# Designing a minibinder for ribosomal protein uL18

The target is the bacterial large ribosomal subunit protein uL18.

Target sequence: MARLNKISDRARKVKGTSERPRLAVHKSIRHITAQIVDDEKAVTLAYAVSGKEDKNNVETAKKIGAEIAQKAQAAGIKKVNFDRRRYLYHGKIKALADAARAGGLEF

Starting binder: PSPLQRRVSRLARRVLRLFPLMSPRQRAEMGFEEEEFREFVRDIDNDFSEDELADEYEELQSLEQVVRQKIAEYRAQQ

Predicted structure:
Amino acid sequence: MARLNKISDRARKVKGTSERPRLAVHKSIRHITAQIVDDEKAVTLAYAVSGKEDKNNVETAKKIGAEIAQKAQAAGIKKVNFDRRRYLYHGKIKALADAARAGGLEF
Amino acid sequence: PSPLQRRVSRLARRVLRLFPLMSPRQRAEMGFEEEEFREFVRDIDNDFSEDELADEYEELQSLEQVVRQKIAEYRAQQ
Repeated sequence: MARLNKISDRARKVKGTSERPRLAVHKSIRHITAQIVDDEKAVTLAYAVSGKEDKNNVETAKKIGAEIAQKAQAAGIKKVNFDRRRYLYHGKIKALADAARAGGLEF
Repeated sequence: PSPLQRRVSRLARRVLRLFPLMSPRQRAEMGFEEEEFREFVRDIDNDFSEDELADEYEELQSLEQVVRQKIAEYRAQQ
């Protein structure tokens, strides 16, 4: 079967630099994840993931947003480029982003 | 397409049909444009994993409730 794989249909690709790294988010039915990535050096500078005991809901997304912001501050990171991939700015993504901003990240 | 993908796609398209029934102010409150939602529906049809689809199904059910509540409020004002 000559199936068309449409992995390139995203509106844009977000990149970070060492000065302004990328805040990347991922969500699934099991977890919500945030990481701060220096795309120039190909390294993760900070990482937060929902735990086994966390409900996968808006309140947990807020917790992860606050946690990634706290870790960013500890690493001296204030400005990021937000990478929501193909997710809508709604629900858990919105809650995570709003909490990260409230925690001091600028994007 | 998987049965889950079809269910999520149907739900997403149902929510998309509800957008014009909201007032312009209510649409602005959503935090994304209708065209962004159309792109999201295309991504659901083509590019989401089963685990992502399961998560989006739950989020879309919640979104539908929000949109329907806004529509009911708008109709009550007219």

All structures and binding outcomes here are computational estimates, and none has been measured.

## 1. F32→Y, L63→Q

Are these binder mutations a predicted help, a hindrance or neither? A large hindrance. The binder's F32 rests against target L88 and H90, and its L63 against H90. The candidate cannot be placed reliably, perhaps because added polarity disturbs this packing.

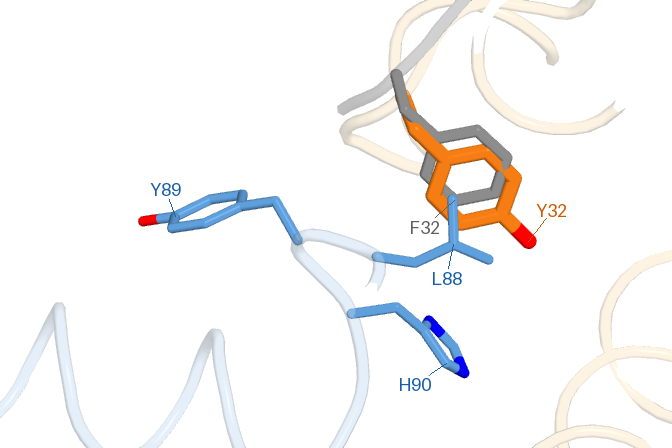
F32→Y, overlaid on the earlier pose, with the old side chain gray, the new orange and target L88, Y89 and H90 blue. These views use one predicted model apiece and draw its polar contacts as dashes; some don't hold up in repeat predictions, and the text doesn't count them.

## 2. E35→A, V66→T

How do these mutations look for binding? Promising: predicted binding improves, and this candidate becomes the incumbent. Neither position steadily touches the target before or after, so contacts do not explain the gain.

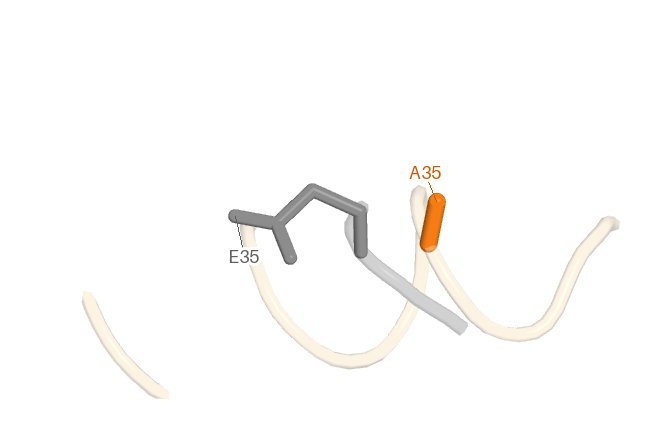
E35→A, with no target residue near enough to draw.

## 3. E36→S, D51→E

What happens to affinity with this pair? Predicted affinity falls sharply, and no dependable complex emerges. Binder E36 only grazes target R84 and L88, whereas D51 forms a salt bridge with target R30 and meets I29 through packing and a backbone hydrogen bond. Lengthening D51 may upset that fit.

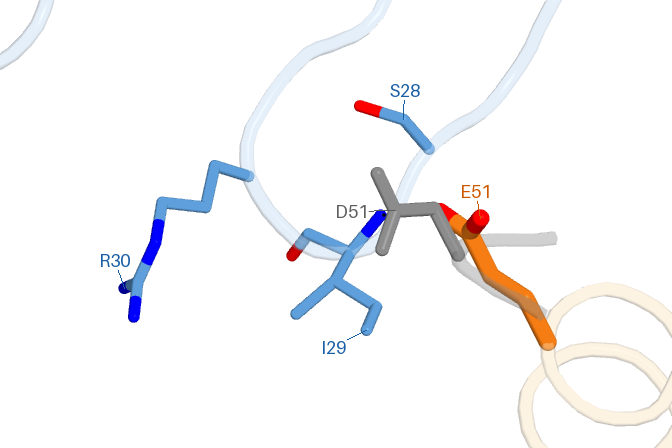
D51→E beside target S28, I29 and R30.

## 4. F37→V, D51→E, E59→N

Do these mutations help, hinder or neither? They greatly hinder modelled binding, leaving the binder's placement uncertain. Besides changing D51, they shrink F37, which lies against target L88, and remove the charge pairing E59 with target K27. Their effects cannot be separated.

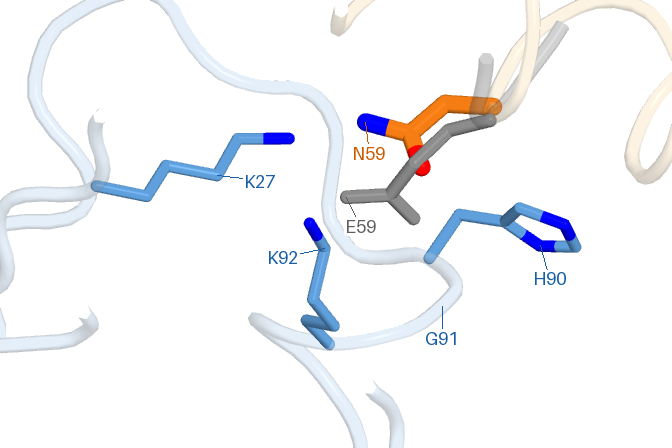
E59→N near target K27, H90 and K92.

## 5. F32→P, F37→V, I71→V

How does this trio look for binding? Poor: predicted binding deteriorates greatly, with no convincing docked arrangement. The binder loses aromatic rings that cover target L88 and H90, a possible cause. Its I71 has no steady contact to lose.

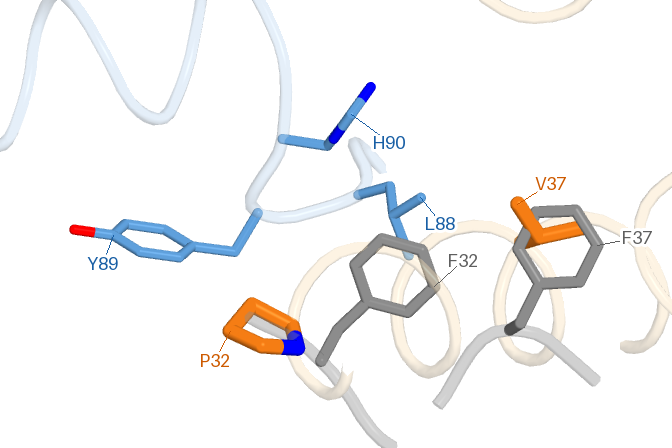
F32→P and F37→V, overlaid on the earlier pose, near target L88, Y89 and H90.

## 6. G31→A, F37→V

What happens to affinity with these mutations in the binder's second helix? Computed affinity drops steeply, and the pose is unresolved. G31, which brushes target Y89, gains a methyl group, while position 37 offers target L88 less surface. Either change could matter.

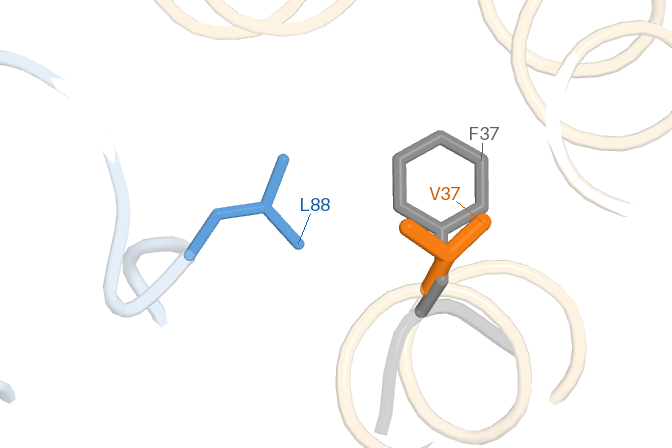
F37→V beside target L88.

## 7. E36→S, E58→A

What is the verdict on replacing these glutamates? A large predicted hindrance, with no reliable placement. Binder E36 is marginal to the interface, but E58 leans on target I29, which alanine may be too short to reach. Losing negative charge could also matter against this basic surface.

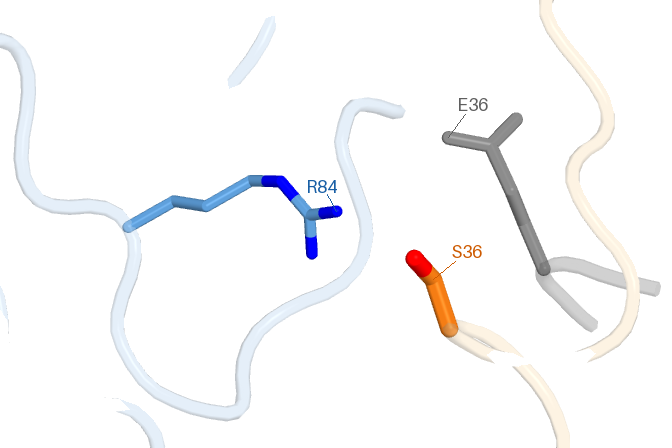
E36→S near target R84.

## 8. F40→D, E52→Q

How does binding look with this pair? Much weaker in the prediction, which settles on no pose. Aspartate puts a charge where binder F40 meets hydrophobic target L88. Glutamine cannot keep the salt bridge from binder E52 to target R85, though it might still hydrogen-bond to Y87. Both are plausible costs.

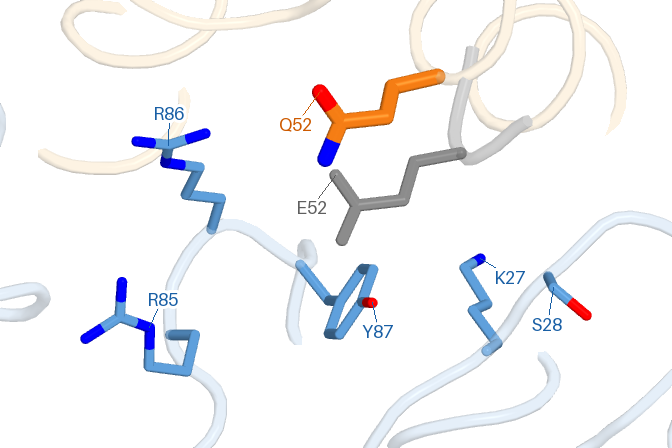
E52→Q near target R85, R86 and Y87.

## 9. E36→S, F48→L

Where does affinity go with these mutations? Far down, by prediction, with no trustworthy complex. The binder's loop residue F48 lies against target R86 and Y87, which may prefer a flat ring to leucine, although E36→S could contribute.

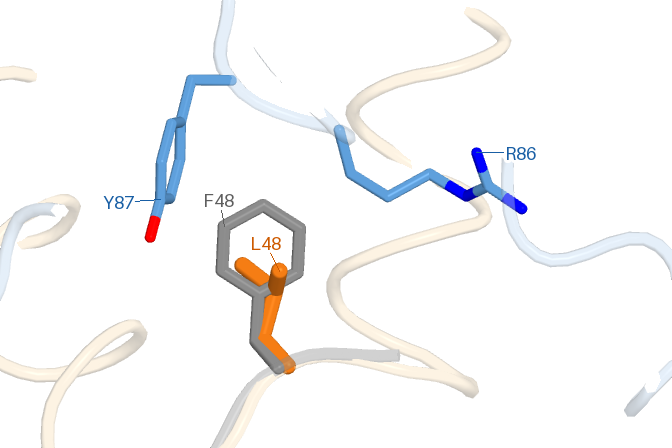
F48→L, overlaid on the earlier pose, beside target R86 and Y87.

## 10. E59→W, L63→M

Is this pair a help, a hindrance or neither? A major predicted hindrance, leaving the pose undefined. Binder E59 pairs with target K27 and hydrogen-bonds to the K92 backbone, while binder L63 touches target H90. Bulky tryptophan may crowd this site, and flexible methionine may fit less snugly.

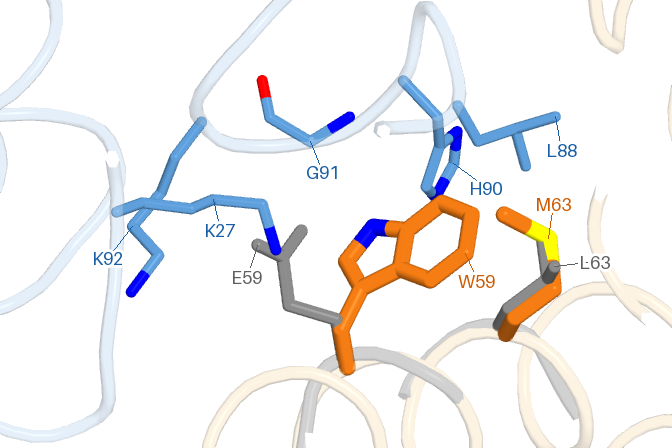
E59→W and L63→M, overlaid on the earlier pose, near target K27, H90 and K92.

## 11. G31→I, E52→I

How do these isoleucines look for binding? Poor: modelled binding worsens greatly, without a credible pose. One adds bulk near target Y89. The other cannot reproduce binder E52's salt bridge to target R85 or its hydrogen bond to Y87. Either could explain the loss.

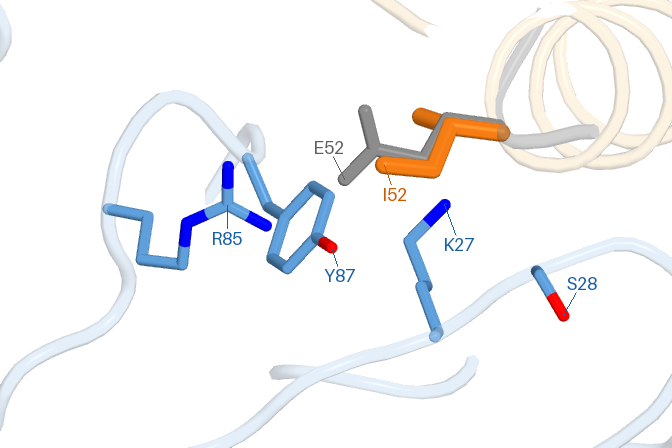
E52→I, overlaid on the earlier pose, near target R85 and Y87.

## 12. F37→M, F40→W, E52→D

What happens to affinity when these enter the binder? Predicted affinity falls. M37 and W40 retain contact with target L88, and W40 also reaches Y87. The shorter D52 pairs with target R86 instead of engaging R85 and Y87.

Binder E59 gains contact with target G91, but F32 leaves target H90, and D43 and D47 stop packing against target R86. The losses apparently outweigh the gains.

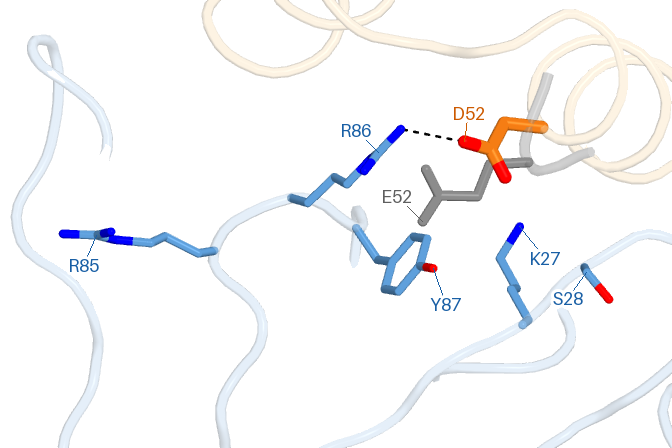
E52→D near target R85, R86 and Y87.

## 13. E36→S, F37→V, Q69→D

What is the verdict on this trio? A predicted help, and the candidate becomes the incumbent. The pose shifts: S36 nestles against target L88 and Y89 and hydrogen-bonds to the Y89 backbone, while V37 still touches L88. Binder position 69 remains without steady contact.

Binder F32 moves from target L88 and H90 to Y89. Binder E33 gains packing with Y89 and a salt bridge to target K94, while binder D43 leaves target R86. Smaller side chains may permit this reseating, but E36→S and F37→V each appear in earlier losing candidates, so the benefit seems to depend on the combination.

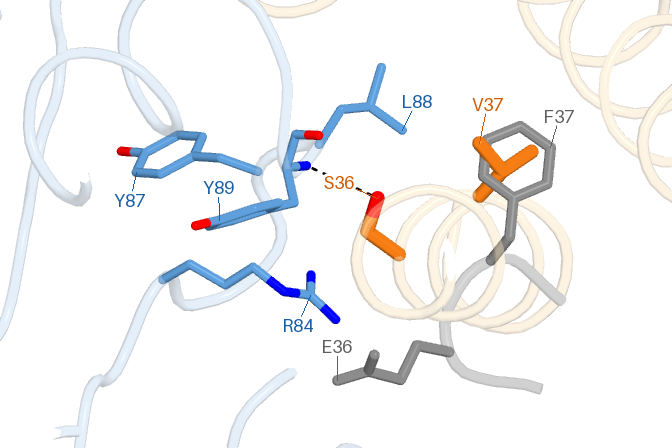
E36→S and F37→V near target L88 and Y89, with the old binder overlaid on the new pose.

## 14. E33→F, A35→E

How does this candidate look for binding? Poor: predicted binding declines steeply, and placement becomes unreliable. Phenylalanine cannot keep binder E33's salt bridge to target K94, a plausible cost. Restoring glutamate at position 35, where alanine skims target R84, may also contribute.

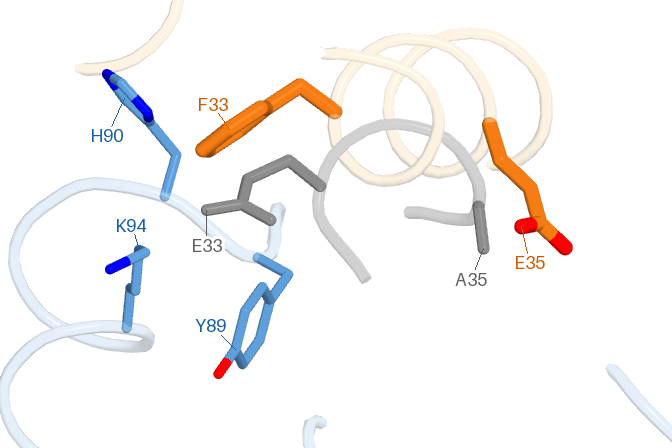
E33→F and A35→E with target Y89, H90 and K94.

## 15. E39→F, L63→R

What becomes of affinity with this pair? Computed affinity plunges, with no clear bound arrangement. Binder E39 loses the charge that pairs with target R84, and arginine replaces the leucine against target H90. Both make the binder more positive, which probably suits this basic surface badly.

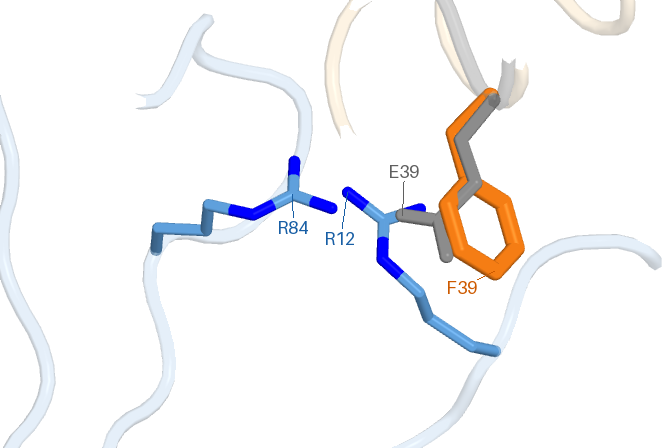
E39→F, overlaid on the earlier pose, near target R12 and R84.

## 16. F32→P, E59→N

Do these mutations help, hinder or neither? They help predicted binding and are carried into a new incumbent. P32 keeps phenylalanine's contact with target Y89. N59 gives up the salt bridge to target K27 and the hydrogen bond to the K92 backbone, resting against H90 instead. Binder E56 gains a hydrogen bond to target L88's backbone.

Both mutations appear in earlier losing candidates. The shifted pose may now accommodate them, though neither earns credit alone.

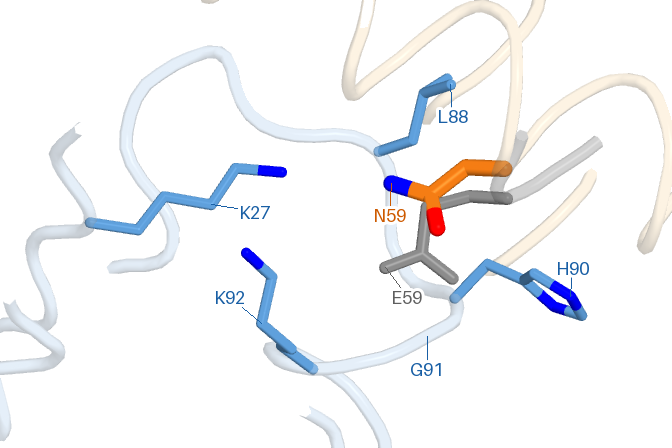
E59→N near target K27, L88, H90 and K92.

## 17. E39→A, D55→N

How do these mutations look for binding? Poor: predicted binding deteriorates, and the incumbent stays. A39 scarcely reaches target R84, the glutamate's former partner, while N55 trades salt bridges to target K27 and K92 for a hydrogen bond to K27.

Binder S62 gains packing against target H90, but D47 loses its backbone hydrogen bond to target R86, and D51 its packing against target I29. Lost charge pairing is a likely cause.

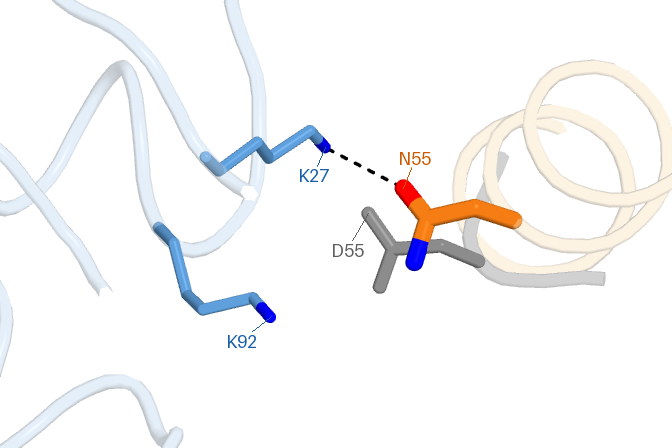
D55→N beside target K27 and K92.

## What the target wants

Candidate 16 is best overall, with a confidently modelled interface and far better predicted binding than the start. It carries F32→P, E35→A, E36→S, F37→V, E59→N, V66→T and Q69→D.

Final binder: PSPLQRRVSRLARRVLRLFPLMSPRQRAEMGPEEASVREFVRDIDNDFSEDELADEYENLQSLEQTVRDKIAEYRAQQ

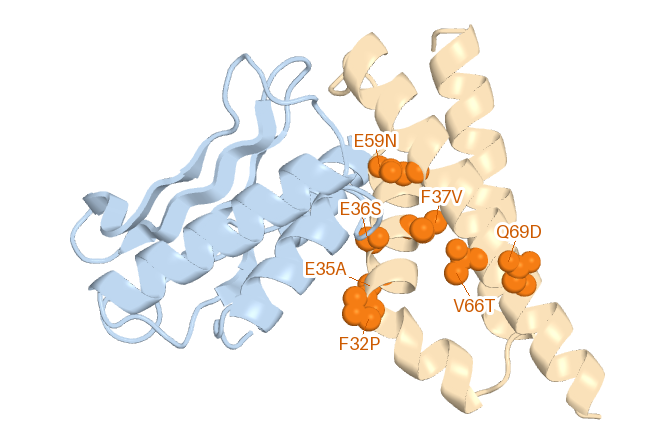
The whole final complex, with the target pale blue, the binder pale orange and side chains that differ from the start as orange spheres.

The predictions favor close packing around the target's L88–H90 loop. Hydrophobic binder residues V37, F40 and L60 meet L88. Compact P32 and S36 meet Y89, with serine also bonding to its backbone. L63 and the small polar N59 and S62 meet H90. Elsewhere, the binder's aromatic F48 covers target R86, D47 makes a backbone hydrogen bond to it, and D51 rests against target I29.

They also favor acidic binder side chains opposite the target's basic ones: E33 with K94, E39 with R84, E52 with R86, D55 with K27 and K92, and E56 with K27.

They disfavor candidates that remove these charge pairs, put charge at binder position 40, lengthen D51, or replace F48 or L63. Because every candidate combines mutations, these preferences are inferences, and a side chain that fares badly in one combination may fit well in another.